The target is a PqqD family protein from the Bacteroidota/Chlorobiota group, possibly a single domain of it.

Target sequence: MMMRQFEVPGYAAVSDTGFVFLGNTGETFNMNELAKEIYEQFKLHKNTDDIFNYVLENYEVDRQTFERDFDDFINRLLSFGLVKEL

Starting nanobody, numbered sequentially along the chain: QVKLQQSGGGLVQPGGSLRLSCAASESLISTNPVGWYRQAPGNQRELVATITVGGSTNYADSVKGRFTISRDNAKNTVYLQMNNLEPGDTAVYYCNLGASESITRFFSYWGQGTQVTVSS

Computed backbone of the complex, before any changes:
């Protein structure tokens, strides 16, 4: 995975339980526990390599599956306006 | 984009019954766990019932024996049959296309909500 950096904009509204309501589209969804952990690491300005290694060290996930799903997660966060790429 | 369309709520007297429906716009009900949640004014959303892909069910203690979750794969729909309703069951009920066993399924999706009111 290529190293990328993101920030969480101050206007992003994600609840402590991971619930999200997108006022522009009316979409509602929830982040699972791992999604919430990753999102907090973006708030701490961790890069994607740091996050990737953290997940592989602390969770039993298939590396190739996680790489694909993590990339998809990032793309969805970008499209929702929940992160900005630096 | 997954869309969950809910129906079947309304006003009922104590002891009455209602059946809630949650239809998915895609053929995902048969391949994903589904849950029903409820939220009364001023409260957090709470889990009511779940059904796994394999058909195993689980219920909150407050509704056991009164509520039944079921799935109709042909109609891509999940139901919540609610019997012997009590005023404490008054809430907005939400279906959720729920958490997968895969921890890398990062998002789950909610229906729009259905009001259930049990008059005291």
């Amino acid at each position: 995975m290529m190293m990328r950096q993101f920030e969480v904009p101050g206007y992003a509204a994600v609840s402590d339980t991971g619930f999200v309501f997108l006022g522009n589209t009316g979409e509602t969804f929830n982040m699972n526990e791992l999604a919430k952990e990753i999102y907090e690491q973006f708030k701490l300005h961790k890069n994607t390599d740091d996050i990737f290694n953290y997940v592989l060290e602390n969770y039993e996930v298939d590396r190739q599956t996680f790489e694909r799903d993590f990339d998809d997660f990032i793309n969805r966060l970008l499209s929702f306006g929940l992160v900005k790429e630096l | 984009q997954v869309k969950l369309q809910q129906s079947g709520g309304g006003l009922v007297q104590p002891g009455g019954s209602l059946r809630l429906s949650c239809a998915a716009s895609e053929s995902l009900i048969s391949t994903n766990p589904v849950g029903w949640y409820r939220q009364a004014p001023g409260n957090q959303r709470e889990l009511v019932a779940t059904i796994t892909v394999g058909g195993s069910t689980n219920y909150a203690d407050s509704v056991k024996g009164r509520f039944t979750i079921s799935r109709d794969n042909a109609k891509n729909t999940v139901y919540l049959q609610m019997n012997n309703l009590e005023p404490g069951d008054t809430a907005v009920y939400y279906c959720n296309l729920g958490a997968s066993e895969s921890i890398t399924r990062f998002f789950s999706y909610w229906g729009q909500g259905t009001q259930v009111t049990v008059s005291s």

All structures and binding effects described here were inferred by computation, and none was observed in an experiment.

The first variant made the edits I103L, S108Y and Y109S in the nanobody's CDR3 loop. The starting design, which served as the baseline, had no reliable placement on the target, so the old residues had no known contacts. The variant ranked lower. Reshaping an aliphatic side chain and moving a tyrosine one position earlier left the placement just as uncertain, and the edits were dropped.

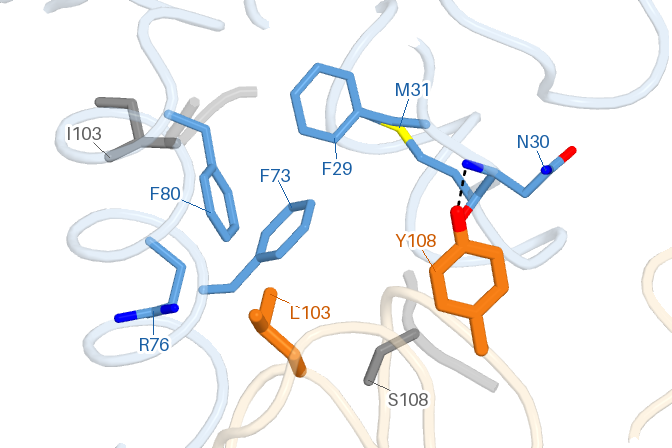
I103L and S108Y near target F29, N30, M31 and F73, with the old binder laid onto the new pose, old side chains in gray, new ones in orange and target residues in blue. Throughout, dashed lines are the polar contacts of just the one model drawn; some don't hold up in repeat predictions, and the text doesn't count them.

Next came R105K, F106W and F107L, at three consecutive CDR3 positions whose partners were likewise unknown. This variant came out behind in the prediction. It kept a positive charge followed by two hydrophobic residues, changing mainly their size and shape, and it did not settle on a site either.

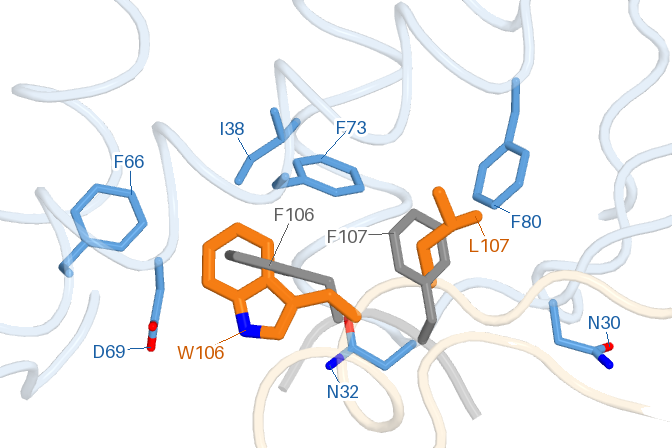
F106W and F107L, shown with target N30, N32, I38 and F73.

G54D in CDR2 was combined with A99F and I103S in CDR3, again with no established contacts to begin from. The combination was predicted to bind more weakly than the baseline. It added an acid and an aromatic ring while removing a branched hydrophobic side chain, but without a trustworthy complex the loss could not be traced to any of these.

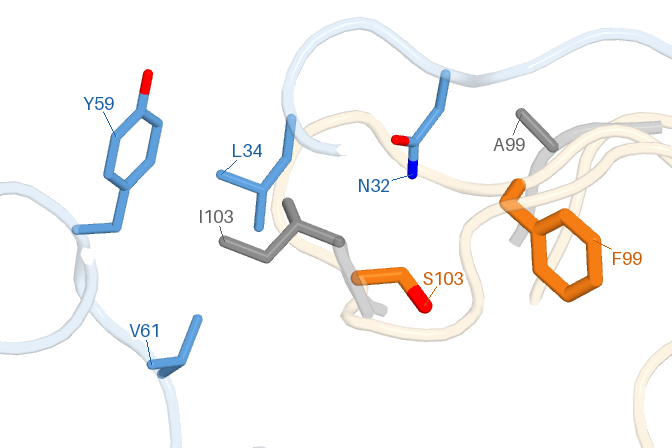
I103S and A99F, shown with target N32, L34, Y59 and V61.

Another variant carried I103K, F107Y and S108G, all in the still unplaced CDR3. It ranked lower and remained without a dependable pose. The edits brought a charge, a ring hydroxyl and more backbone freedom, and there were no contacts to show which of them mattered.

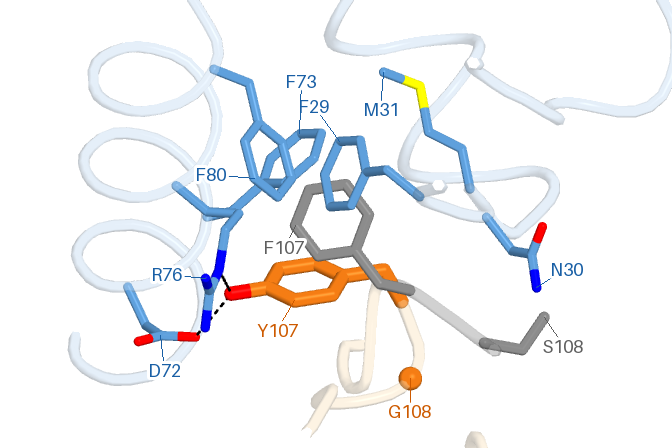
F107Y and S108G, shown with target F29, M31, F73 and R76.

T104H was tried alone, replacing a small branched CDR3 residue of unknown role with an imidazole ring. Predicted binding was worse. Here the loss belonged to one edit, although the model could not place histidine against the target with any more certainty than threonine.

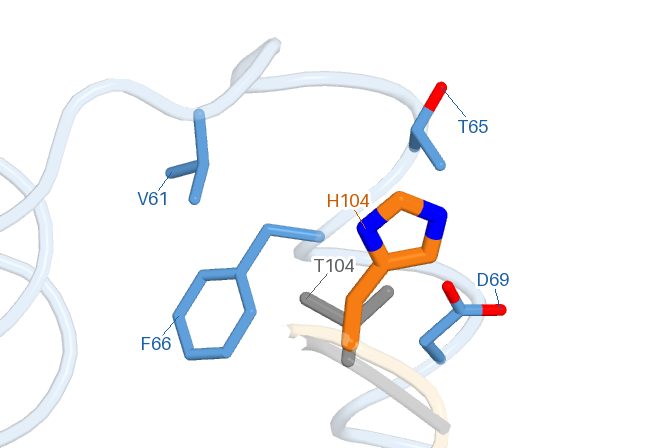
T104H, shown with target V61, T65, F66 and D69.

R105K, F106I and F107W returned to the arginine and two phenylalanines of CDR3, which had no assigned partners. The variant fell behind the baseline in the prediction. With tryptophan now at 107 and the aliphatic residue at 106, the nanobody still found no convincing position.

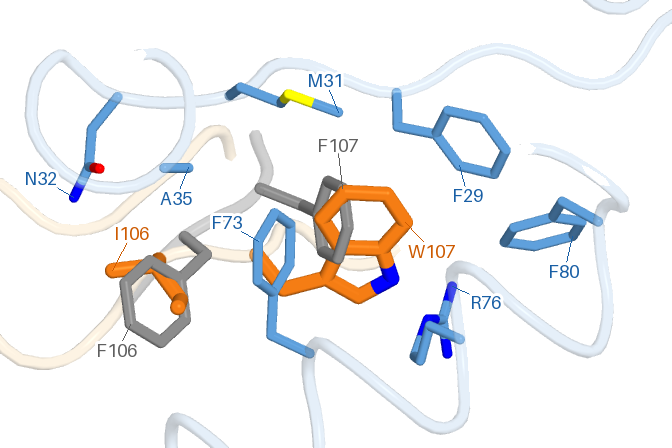
F106I and F107W, shown with target F29, M31, F73 and R76.

S102A, T104Y and Y109L changed three CDR3 residues that also lacked defined contacts. This set was predicted to bind worse. The complex stayed too uncertain to suggest a reason, and the starting sequence remained the baseline.

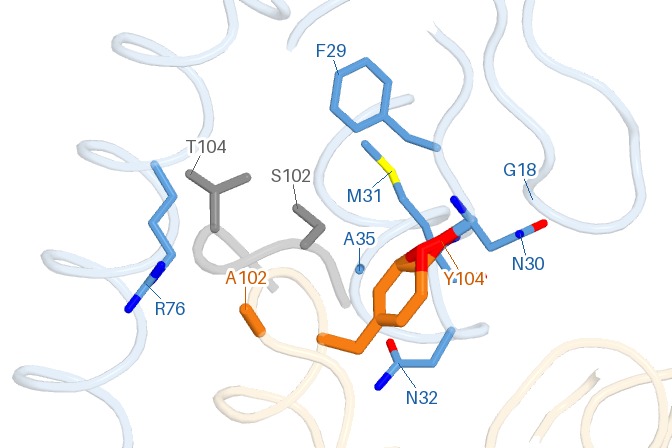
T104Y and S102A near target F29, N30, M31 and N32, with the old binder laid onto the new pose.

The next variant paired V34A in CDR1 with A99L and S108I in CDR3, at positions with no known partners. It came out ahead in the prediction, and the nanobody now had a credible pose. Binder I108 formed a backbone-to-backbone hydrogen bond with target N30, in a strand, and rested against target N32, while binder A34 and L99 made no consistent contact. Isoleucine favors an extended backbone, so it may have helped CDR3 line up along that strand, though none of the edits was tested separately. All three were carried into the new baseline.

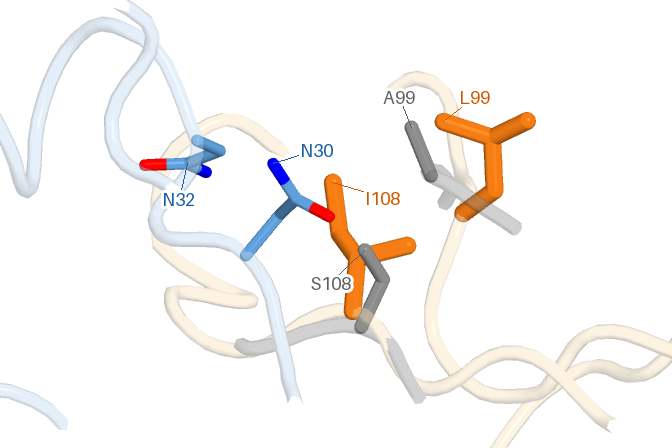
S108I and A99L, shown with target N30 and N32.

R105L followed as a single edit in CDR3, where the arginine had a backbone hydrogen bond to target N32. The variant ranked lower. Leucine kept that bond but found no packing partners of its own. Elsewhere, binder F107 gained contact with target L82 and binder Y109 lost contact with target F29. In this pose, the hydrophobic side chain apparently had nowhere useful to go, and the edit was not kept.

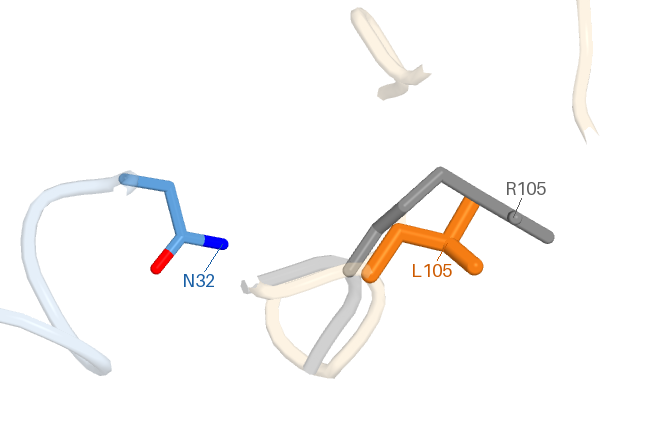
R105L, shown with target N32.

S100G, R105L and I108L were then made together in CDR3. In the baseline, S100 had no lasting contact, R105 had its backbone bond to target N32, and I108 bonded to target N30 and lay against target N32. The variant was predicted to bind far more tightly and became the baseline.

The pose shifted. Binder L105 now nestled among target L34, A35, I38, D69 and F73, a largely hydrophobic patch on the helices that suits leucine. Binder L108 kept the backbone bond to target N30 and packed against it, while binder G100 only grazed target D72 and R76. Binder I103 left target L34, Y59 and V61, binder V2 reached target E27, and binder K3 and L28 met target F80. Since R105L alone had ranked lower, its value seemed to depend on one or both companions. Glycine's flexibility or the altered branching at 108 may have let the loop deliver the leucine to that patch.

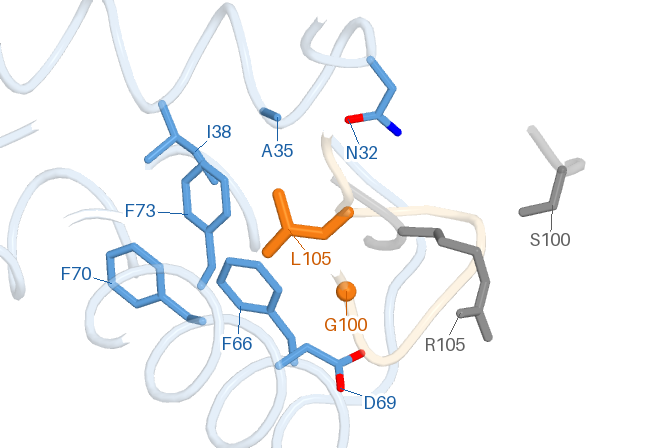
R105L and S100G, shown with target A35, I38, D69 and F73.

L99D, L108S and Y109H placed more polar residues at three CDR3 positions. L99 had leaned on target R76 and F80, and L108 had packed and paired with target N30. Y109 had hydrogen bonded to target E27 while lying against E27, F29 and F80. The variant ranked far lower, and its pose was no longer reliable. Aspartate might in principle have paired with target R76, but the set gave up much of the hydrophobic surface facing target F29 and F80, a plausible cause of the loss.

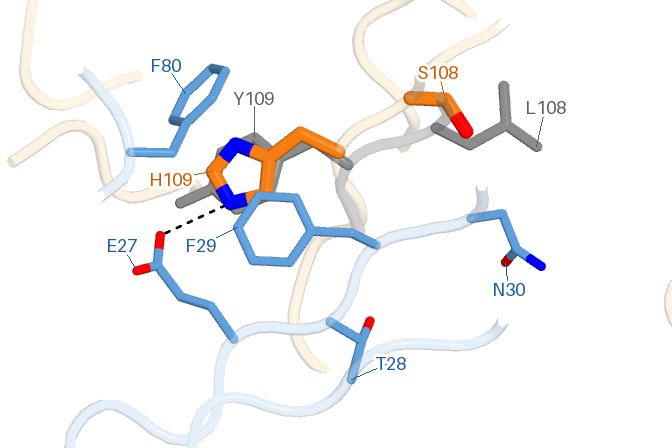
Y109H and L108S, shown with target E27, F29, N30 and F80.

T104S removed one methyl group from a CDR3 residue whose contact was a backbone hydrogen bond to target N32. Predicted binding was far worse, and the nanobody lost its defined placement. The contacts did not explain this, because serine offers the same backbone and also has a hydroxyl. Threonine's branching may have helped hold the loop in shape.

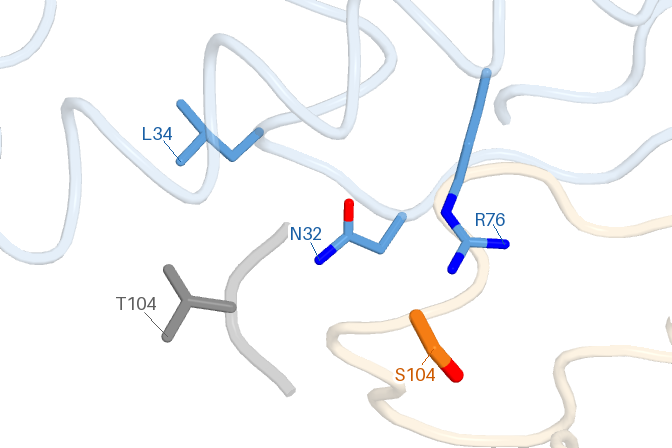
T104S near target N32, L34 and R76, with the variant laid onto the earlier design's pose.

The following variant introduced E101M, L105M and Y109I into CDR3. E101 had formed a salt bridge with target R76 while pressing against the like-charged D72. L105 had occupied the hydrophobic patch on the helices, and Y109 had touched target E27, F29 and F80. The variant came out far behind in the prediction, with no dependable pose. Losing the salt bridge, the compact shape of leucine or the tyrosine's ring and hydroxyl could each have contributed, and their effects could not be separated.

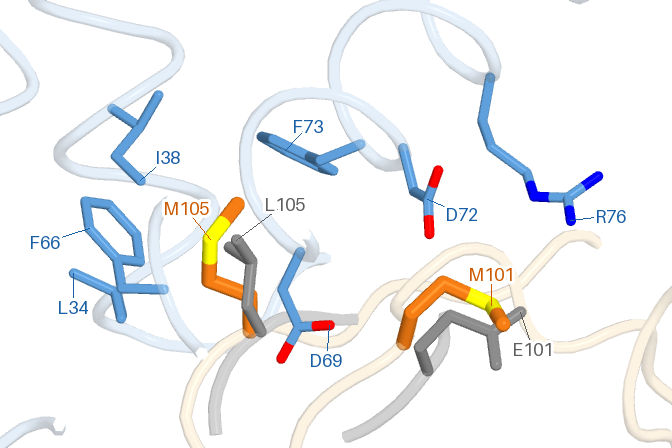
L105M and E101M, shown with target L34, I38, D72, F73 and R76.

N32W in the binder's CDR1 was combined with I103N and F106L in CDR3. Binder N32 had hydrogen bonded to target R76. Binder I103 had just brushed the target's own N32, which binder F106 both packed against and held through backbone hydrogen bonds. This variant was predicted to bind far more weakly, and the model could no longer position it with confidence. Tryptophan cannot accept a hydrogen bond from arginine as asparagine does, and the other edits may have disturbed the loop around target N32, so the blame could not be assigned to one change.

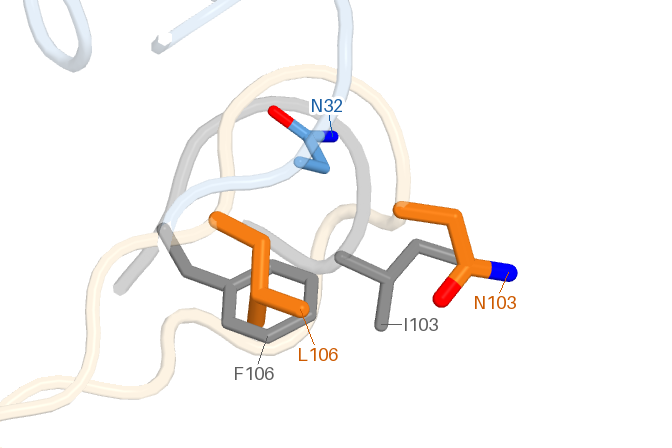
F106L and I103N, shown with target N32.

E101R reversed a single charge in CDR3, where the glutamate had been bridged to target R76 but close to the acidic D72. The variant ranked higher. Arginine made a salt bridge with target D69 and packed along R68, D69 and D72, while binder V2 lost its contact with target E27. The new side chain had a like-charged neighbor too, in target R68, but a positive charge apparently suited the two aspartates of this helix well enough to outweigh that. R101 was carried into the baseline.

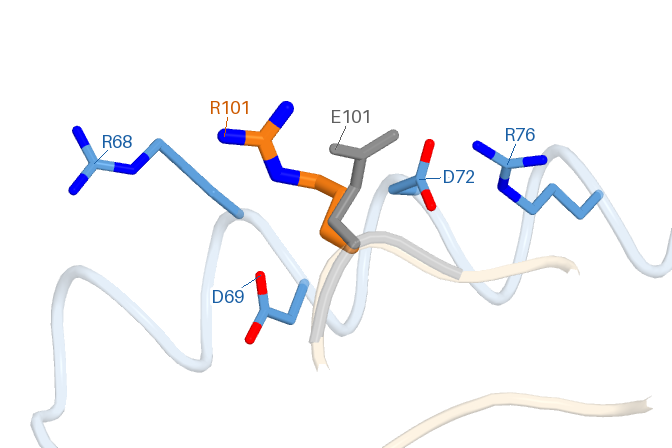
E101R, shown with target R68, D69, D72 and R76.

R101Y then replaced that arginine, with its bridge to target D69 and its packing on R68 and D72, by a neutral aromatic residue. The prediction put this variant far behind, and the pose became uncertain. Both glutamate and arginine had supported a defined complex, each with a salt bridge. This charged stretch of helix therefore seemed to favor a flexible side chain that could form an ion pair, which tyrosine could not supply.

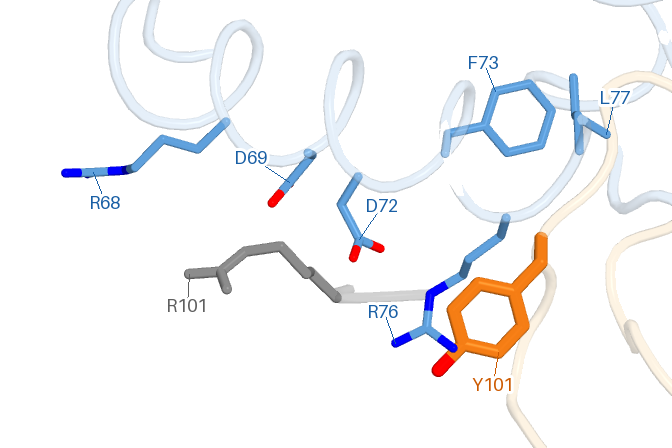
R101Y near target R68, D69, D72 and R76, with the variant laid onto the earlier design's pose.

R101F was tried alongside L108M and Y109N. These CDR3 edits touched the arginine's bridge to target D69, the leucine's contact with target N30, and the tyrosine's hold on target E27, F29 and F80. The variant ranked far lower and had no convincing placement. That agreed with the result for tyrosine at 101, although the loss of the ring at 109 or the change at 108 could also have been responsible.

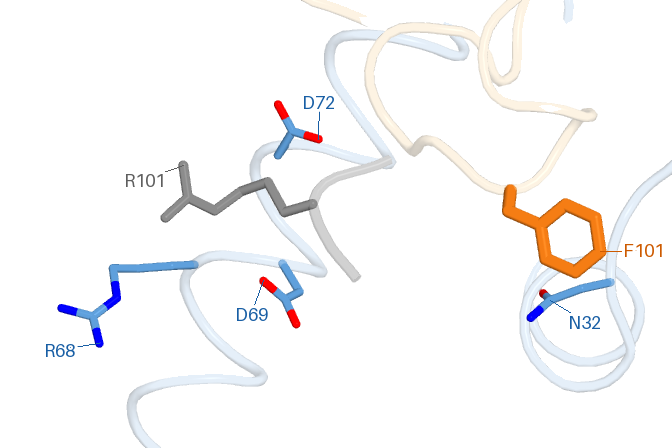
R101F near target N32, R68, D69 and D72, with the variant laid onto the earlier design's pose.

The best design overall was the baseline established by E101R. It differed from the start by V34A, A99L, S100G, E101R, R105L and S108L, had a confidently modelled interface, and was predicted to bind far better than the starting nanobody.

Final sequence: QVKLQQSGGGLVQPGGSLRLSCAASESLISTNPAGWYRQAPGNQRELVATITVGGSTNYADSVKGRFTISRDNAKNTVYLQMNNLEPGDTAVYYCNLGLGRSITLFFLYWGQGTQVTVSS

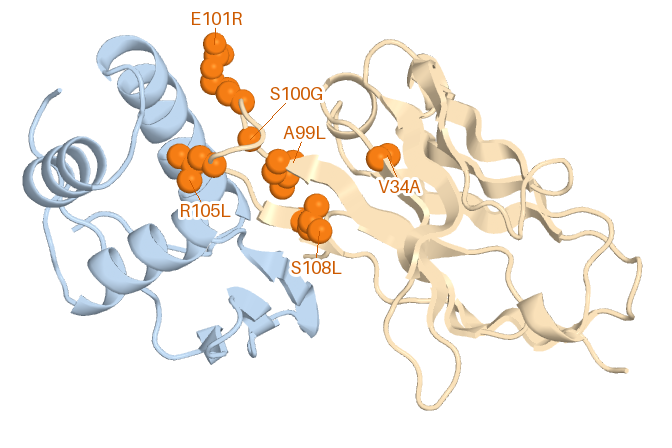
The whole final complex, with the target in pale blue, the binder in pale orange and the side chains that differ from the start as orange spheres.

For this target, the predictions favored a CDR3 that paired with a strand while laying hydrophobic side chains against the helices. Binder L108 and framework W110 made backbone-to-backbone hydrogen bonds with target N30 and T28, and the backbones of binder I103, T104 and F106 bonded to target N32. The main hydrophobic contacts came from a leucine at binder 105, among target L34, A35, I38 and F73, and a phenylalanine at binder 107, against target F29, M31, F73, R76, L77 and L82. That leucine appeared in a higher-ranking design only together with G100 and L108.

Around this core, the modelled interface used a tyrosine at binder 109 to hydrogen bond to target E27 and cover F29 and F80, with binder K3, L28 and L99 also resting on F80. The charged residues of the target helices were met by polar partners: binder R101 and S102 at target D69, and binder N32 at target R76. Arginine was the preferred residue among those tried at 101.

The predictions argued most directly against tyrosine at binder 101 and against replacing T104, even with serine. They also disfavored every set of edits that removed Y109 or F106, and the set that put polar residues at 99 and 108, although those changes were only tested in combination.